The target is ComE operon protein 1 from Gammaproteobacteria.

Target sequence: MNVRIFFYTLLFVFSIAGSPAMADSPQTGDEIQVTVNVNTASAEELATLLSGVGLSKANAIVMYRDKNGPFESQDELSKVKGIGTATIAKNAQRLRVK

Starting nanobody, numbered sequentially along the chain: QVQLVESGGGLVQPGGSLRLSCVASGFTSDPDYGYIMGWFRQAPGKEREGLSLIIMGFGGSTSYSDSVKGRFTISRDNAKNTVYLQMNSLKPEDTAVYYCVALRAEGPPLRPYWGQGTQVTVSS

Predicted starting complex, target first:
């Protein structure tokens, strides 16, 4: 369980398409940036935070790292069955290995 | 359509307590995927800050910001898609509009759904 990773990654990213008068509105299309460390996150956290990764693929990630040691790069995730380069690219801003 | 409705805000004296609630509708639980609910606040003249998050589904992991750890407690009722924020030992600095958020990883980036907010005022 890696609760600290959740908090260190919360960011607001305001949409430029909004007016300055809308900048303090909670509904201005803000994106929240959240990161997840693939070497420490639980399968449940992975299945919550990674797009296209449900519990089955999340368990495969955990099994891979338990057998083969920690991932050294995002790209190494493609060695996990069911996780390809499209999934990695989709999650690139969220994924961390350190 | 996803909607979030906050309740429980109000006026309270320093040292007092409030309990906020937020009900999400339009979300479908999926046992293979989690989603996140949580609380943010924004005081006048300040940036919005995150307070606490909880995973809806699975084991219900929680996170807290350092500014509220030990004073605020997040909890949930999965059956009602409801999250709670118990706020104890309130200080004038806690005066803000409190927003509920729900997050689902449906694509990059995470798409937040926000409530309209509830005012909490801690009067000196």
């Amino acid at each position: 369980m890696n609760v600290r990773i959740f908090f260190y990654t919360l960011l607001f990213v305001f949409s430029i398409a909004g007016s300055p008068a809308m900048a303090d509105s909670p509904q201005t299309g803000d994106e929240i940036q959240v990161t997840v460390n693939v070497n420490t996150a639980s399968a449940e956290e992975l299945a919550t935070l990674l797009s296209g990764v449900g519990l089955s693929k999340a368990n495969a990630i955990v099994m891979y790292r338990d057998k083969n040691g920690p991932f050294e790069s995002q790209d190494e995730l493609s060695k996990v069955k069911g996780i390809g380069t499209a999934t990695i690219a989709k999650n690139a801003q969220r994924l961390r290995v350190k | 359509q996803v909607q979030l409705v906050e309740s429980g805000g109000g006026l309270v004296q320093p040292g007092g307590s409030l309990r906020l609630s937020c009900v999400a509708s339009g979300f479908t639980s999926d046992p293979d995927y989690g989603y996140i609910m949580g609380w943010f606040r924004q005081a006048p003249g300040k940036e919005r800050e995150g307070l606490s998050l909880i995973i809806m589904g699975f084991g219900g992991s929680t996170s807290y910001s350092d500014s509220v750890k030990g004073r605020f407690t997040i909890s949930r009722d999965n059956a009602k898609n409801t999250v709670y924020l118990q706020m104890n030992s309130l200080k004038p600095e806690d005066t803000a509009v409190y927003y509920c958020v729900a997050l689902r990883a449906e694509g990059p980036p995470l798409r937040p759904y926000w409530g309209q907010g509830t005012q909490v005022t801690v009067s000196s």

All structures and binding effects described here are computed predictions rather than measurements.

The binder mutation Ile36→Leu, in CDR1, ranks better than the starting design. Isoleucine rests against target Thr48, whereas leucine reaches both Thr48 and Leu49, although binder Leu110 loses its contact with target Arg94. Moving the branch point one carbon outward probably fits the side chain more closely to this helix. The variant becomes the incumbent, the design on which further mutations are made.

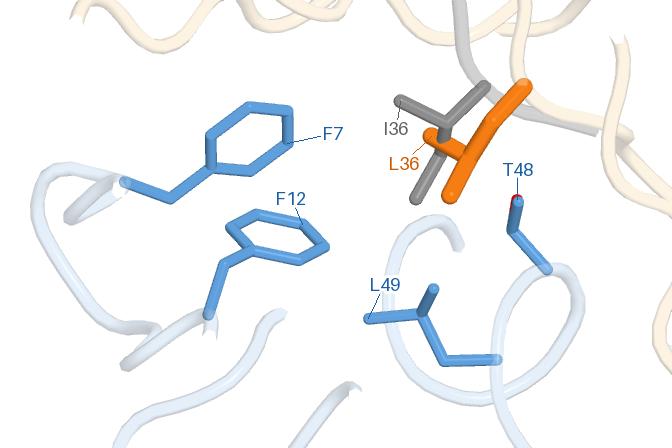
Ile36→Leu, with the old side chain gray, the new one orange, and target Phe7, Phe12, Thr48 and Leu49 blue. Dashes in these pictures mark polar contacts in a single prediction; some don't hold up in repeat predictions, and the text doesn't count them.

Ser61→Leu/Pro109→Arg, in CDR2 and CDR3, is superior by the score. Ser61 only grazes target Glu45 and leucine finds no stable partner, while position 109 brushes target Arg94 with either side chain. The binder shifts, restoring its Leu110 contact with Arg94 but giving up contacts with target Glu44, Leu49 and Ile32. These changes do not readily explain the gain. Both mutations are carried forward.

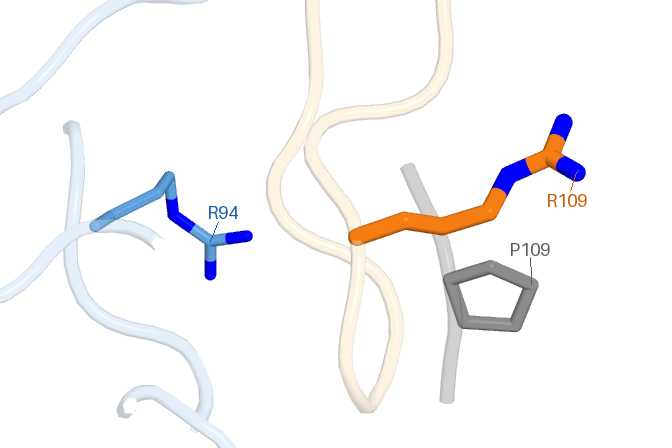
Pro109→Arg beside target Arg94.

Asp32→Ile/Glu106→Tyr, in CDR1 and CDR3, ranks far worse than the incumbent. Binder Asp32 forms a backbone-to-backbone hydrogen bond with target Leu55, and Glu106 hardly reaches target Ser51. The variant cannot be placed reliably on the target. Exchanging two acidic residues for bulkier, less polar ones may disturb the loops, but their effects cannot be separated.

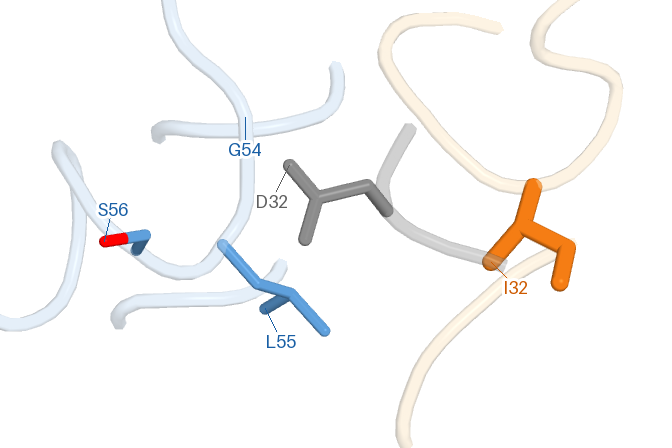
Asp32→Ile laid onto the incumbent's pose, with target Gly54, Leu55 and Ser56.

With Pro108→Trp/Pro112→Glu, both in CDR3, the design ranks better. Position 108 trades a backbone hydrogen bond to target Arg94 for packing against Ala89 and Lys90. Where Pro112 only skims the target, glutamate lies along the loop from Gly29 to Ile32 and hydrogen-bonds to the backbone of Glu31 and Ile32, despite the nearby negative charge of Glu31.

The pose also shifts: binder Arg48 forms a salt bridge with target Glu31, Gly59 regains its hydrogen bond to target Glu44, and Leu61 meets target Glu45. The broader interface plausibly accounts for the gain, and the pair enters the incumbent.

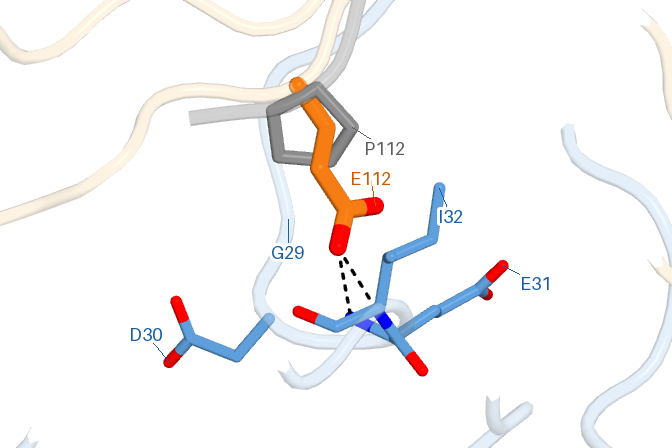
Pro112→Glu with target Gly29, Asp30, Glu31 and Ile32, the old binder laid onto the new pose.

Gly34→Thr/Leu103→Trp is far inferior by the score. In the incumbent, Gly34 of CDR1 makes a main-chain hydrogen bond with target Ala47, and Leu103 of CDR3 sits against target Ile32. Both replacements add bulk at close approaches, so crowding is a reasonable inference, although the variant yields no trustworthy structure in which to check it.

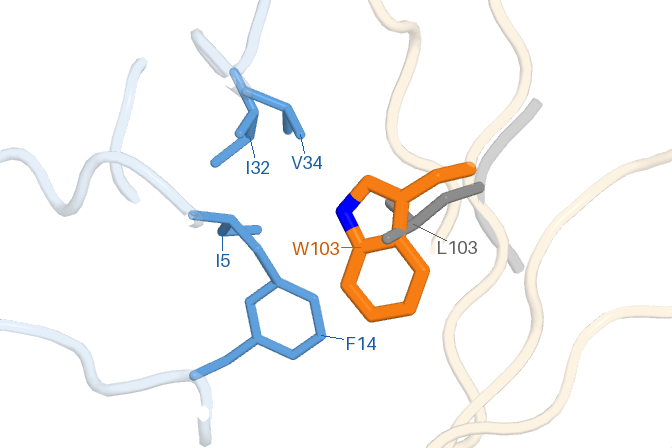
Leu103→Trp with target Ile5, Phe14, Ile32 and Val34.

The CDR3 variant Leu103→Ile/Leu110→Gly also ranks far worse. The original leucines cover target Ile32 and the Val34/Arg94 patch, respectively, and without them the binding mode is uncertain. Glycine removes a hydrophobic side chain and loosens the backbone, which seems the larger disturbance, though altered branching at 103 may contribute.

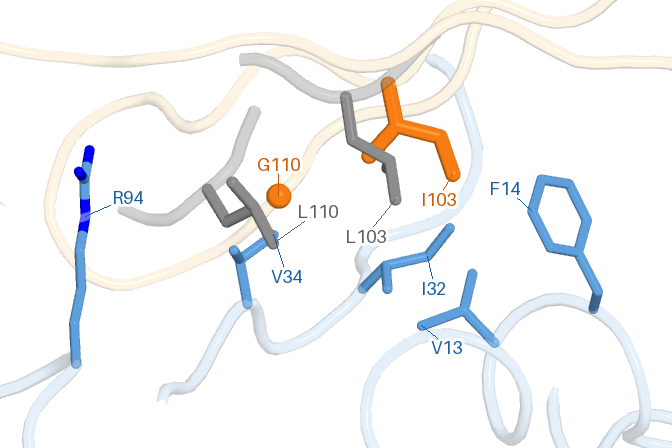
Leu103→Ile/Leu110→Gly with target Val13, Phe14, Ile32, Val34 and Arg94.

Tyr33→Met/Leu110→Glu ranks far below the incumbent. Tyr33 of CDR1 normally lies on target Val53 and Gly54, a surface that may suit a flat ring. Glutamate at 110 could in principle pair with target Arg94, but it would also bring charge against the nonpolar Val34. No dependable complex emerges, and either mutation could be responsible.

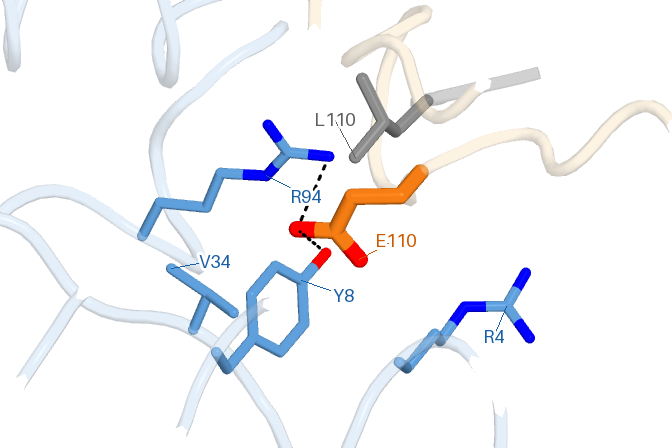
Leu110→Glu with target Arg4, Tyr8, Val34 and Arg94.

Gly107→Lys/Trp108→Ser, in CDR3, is inferior by the score. Position 107 keeps its backbone hydrogen bond to target Ser51. Serine at 108 still touches target Lys90 and gains a backbone bond to Arg94, but no longer reaches Ala89. The salt bridge from binder Arg48 disappears, while binder Asp32 gains contacts with target Gly54 and Leu55. Reduced packing or the loss of glycine's flexibility may outweigh those gains, and the incumbent stays.

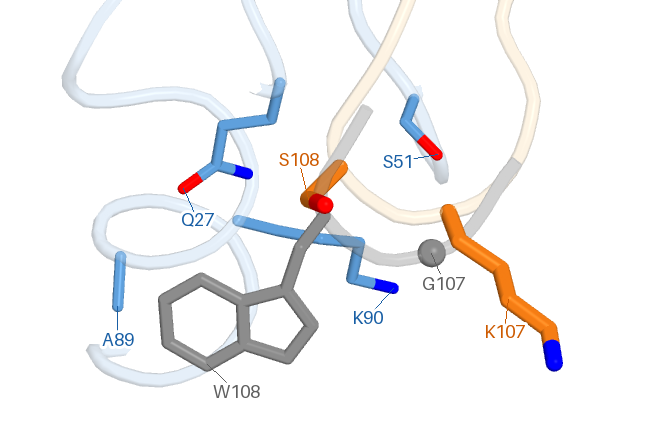
Gly107→Lys/Trp108→Ser with target Gln27, Ser51, Ala89 and Lys90.

Val101→Tyr/Arg111→Ser, also in CDR3, ranks far worse. Val101 makes only glancing contact with target Ile32, and Arg111 has no persistent target partner, yet the variant has no reliable placement. Direct contacts do not explain the loss; these residues may instead support the shape of the loop.

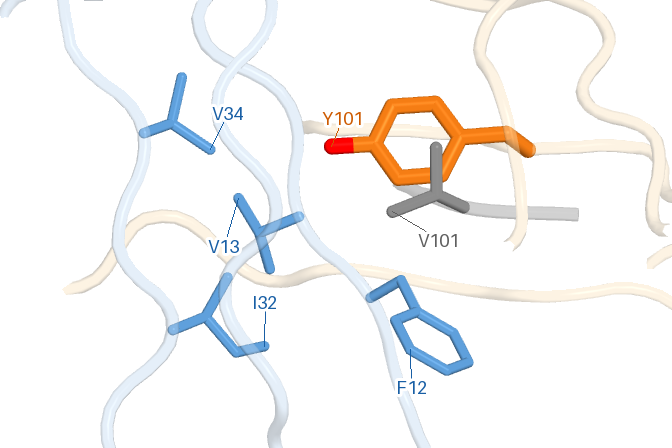
Val101→Tyr with target Phe12, Val13, Ile32 and Val34.

For Leu61→Thr/Leu110→Ile, the result is a worse ranking. Position 61 leaves target Glu45, meets Val3 and Phe7, and hydrogen-bonds to Glu44. Isoleucine at 110 keeps target Val34 and Arg94, and in the shifted pose binder Gly107 and Arg109 add backbone bonds to Arg94. The contacts give no clear reason for the decline, a reminder that extra hydrogen bonds need not improve predicted binding.

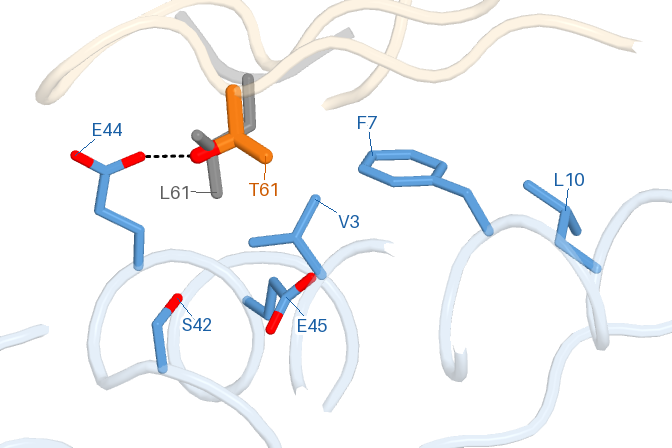
Leu61→Thr with target Val3, Phe7, Leu10, Ser42, Glu44 and Glu45.

Trp108→Pro/Glu112→Asn ranks about level with the incumbent. The restored proline exchanges packing on target Ala89 and Lys90 for its earlier backbone bond to Arg94. Asparagine touches less of the target loop but retains both packing and a backbone hydrogen bond at Ile32. The pose shifts, and the polar links from binder Arg48 and Gly59 are lost. The grip on Ile32 may therefore matter more than a charge at 112. The incumbent is retained.

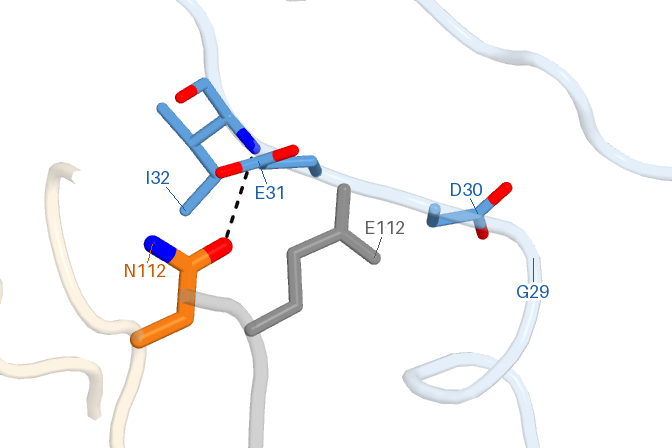
Glu112→Asn with target Gly29, Asp30, Glu31 and Ile32.

By the score, Leu36→Phe/Phe58→Met is far inferior. Leu36 ordinarily fits against target Thr48 and Leu49, while Phe58 of CDR2 spans target Glu44, Ala47 and Leu55. The variant's position on the target is unresolved. A ring may be too large at the first site, or a flexible chain a poor substitute for one at the second.

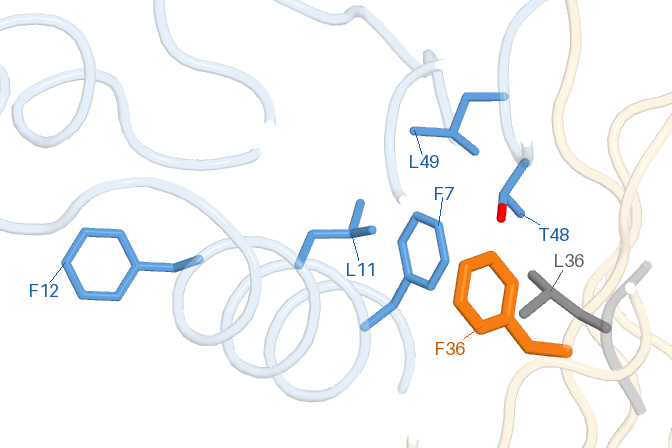
Leu36→Phe with target Phe7, Leu11, Phe12, Thr48 and Leu49.

Ile55→Met/Trp108→Pro leaves the ranking essentially unchanged. Methionine in CDR2 keeps target Thr48 and exchanges Glu45 for Glu44, and proline again bonds through its backbone to target Arg94. As the binder shifts, it picks up target Phe6 and Leu49 but loses the Arg48 salt bridge and part of the Glu112 contact. Trp108 again appears replaceable, though compensation by the accompanying mutation is possible. Neither change is adopted.

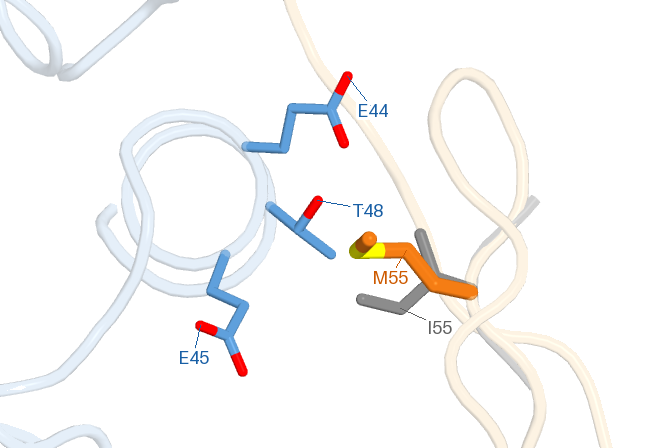
Ile55→Met with target Glu44, Glu45 and Thr48, the old binder laid onto the new pose.

Leu36→Val/Leu53→Met ranks far worse. In an altered pose, the shorter valine meets target Phe7 instead of Thr48 and Leu49, and position 53 of CDR2 moves from target Phe12 and Phe14 to Phe7, Leu10 and Leu11. Binder Arg48 and Glu112 lose their bonds to target Glu31. Both replacements remain hydrophobic, which suggests that length and shape matter at one or both sites.

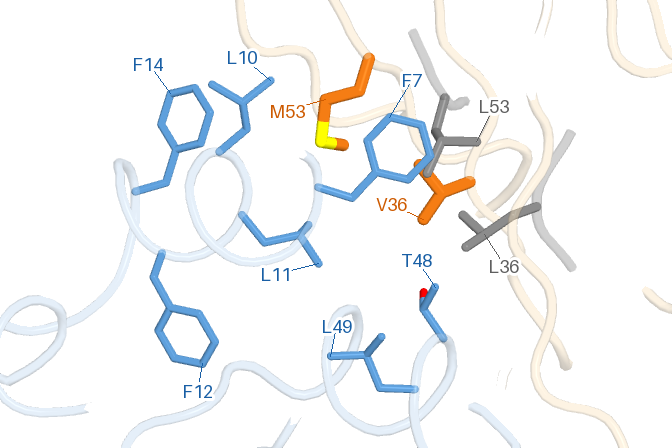
Leu36→Val/Leu53→Met with target Phe7, Leu10, Leu11, Phe12, Phe14, Thr48 and Leu49.

The single mutation Ile55→Lys is far inferior by the score. Isoleucine lies against target Glu45 and Thr48, and although the nearby glutamates might seem to invite a positive charge, lysine gives no credible docked arrangement. Given that methionine is tolerated, this position probably needs nonpolar packing, and burying a charge there may cost more than an ion pair could return.

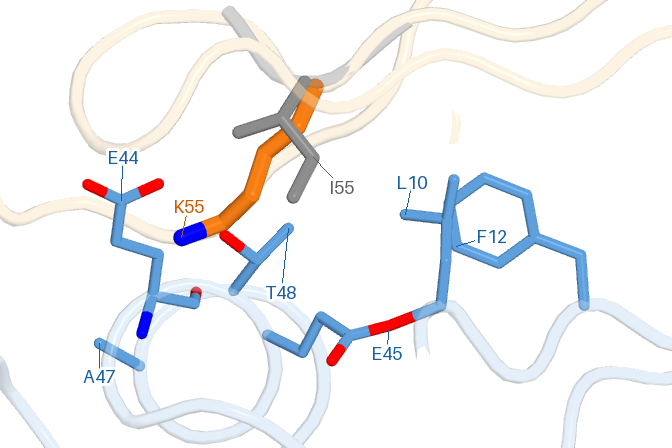
Ile55→Lys laid onto the incumbent's pose, with target Leu10, Phe12, Glu44, Glu45, Ala47 and Thr48.

Leu53→Phe ranks worse than the incumbent. Leucine nestles against target Phe12 and Phe14, whereas phenylalanine, in a shifted pose, merely grazes Phe12. The rigid ring apparently fits less well than the branched aliphatic chain, even among aromatic neighbours.

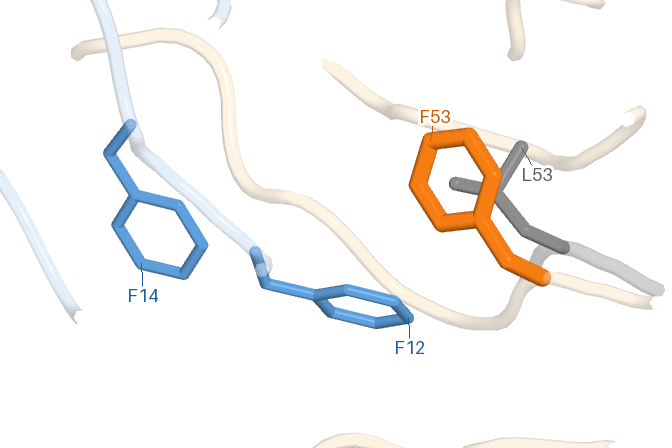
Leu53→Phe with target Phe12 and Phe14.

The best design overall is Ile36→Leu/Ser61→Leu/Pro108→Trp/Pro109→Arg/Pro112→Glu. It ranks far better than the starting nanobody, and its interface is predicted with moderate confidence.

Final sequence: QVQLVESGGGLVQPGGSLRLSCVASGFTSDPDYGYLMGWFRQAPGKEREGLSLIIMGFGGLTSYSDSVKGRFTISRDNAKNTVYLQMNSLKPEDTAVYYCVALRAEGWRLREYWGQGTQVTVSS

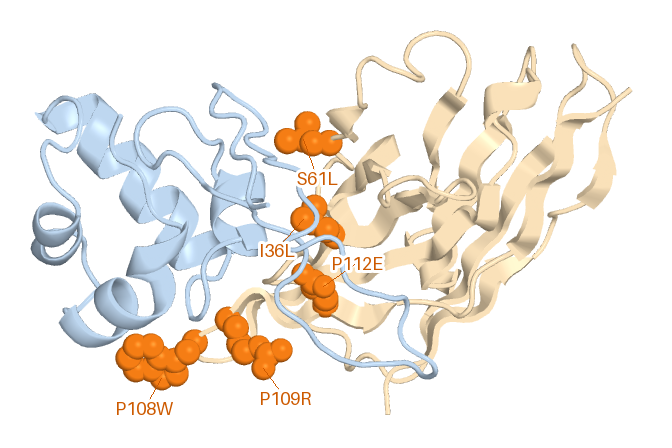
The final complex, with the target pale blue, the binder pale orange, and side chains that differ from the start as orange spheres.

Against this target, the predictions favor closely fitted hydrophobic side chains supported by hydrogen bonds to the backbone. Single mutations give the clearest guidance: leucine over isoleucine at binder position 36, facing target Thr48 and Leu49; leucine over phenylalanine at 53, facing target Phe12 and Phe14; and a nonpolar residue over lysine at 55. Paired mutations suggest, less directly, keeping binder Tyr33 and Phe58 aromatic, Gly34 small, and leucines at 103 and 110 against target Ile32, Val34 and Arg94.

At binder position 112, the predictions appear to favor a polar side chain that bonds to the backbone of target Ile32, while 108 accommodates tryptophan or proline in the combinations tried. They disfavor charge or large changes of size at the core packing positions. They also counsel caution with binder Asp32, Val101, Glu106 and Arg111, whose paired replacements fare poorly despite little side-chain contact with the target.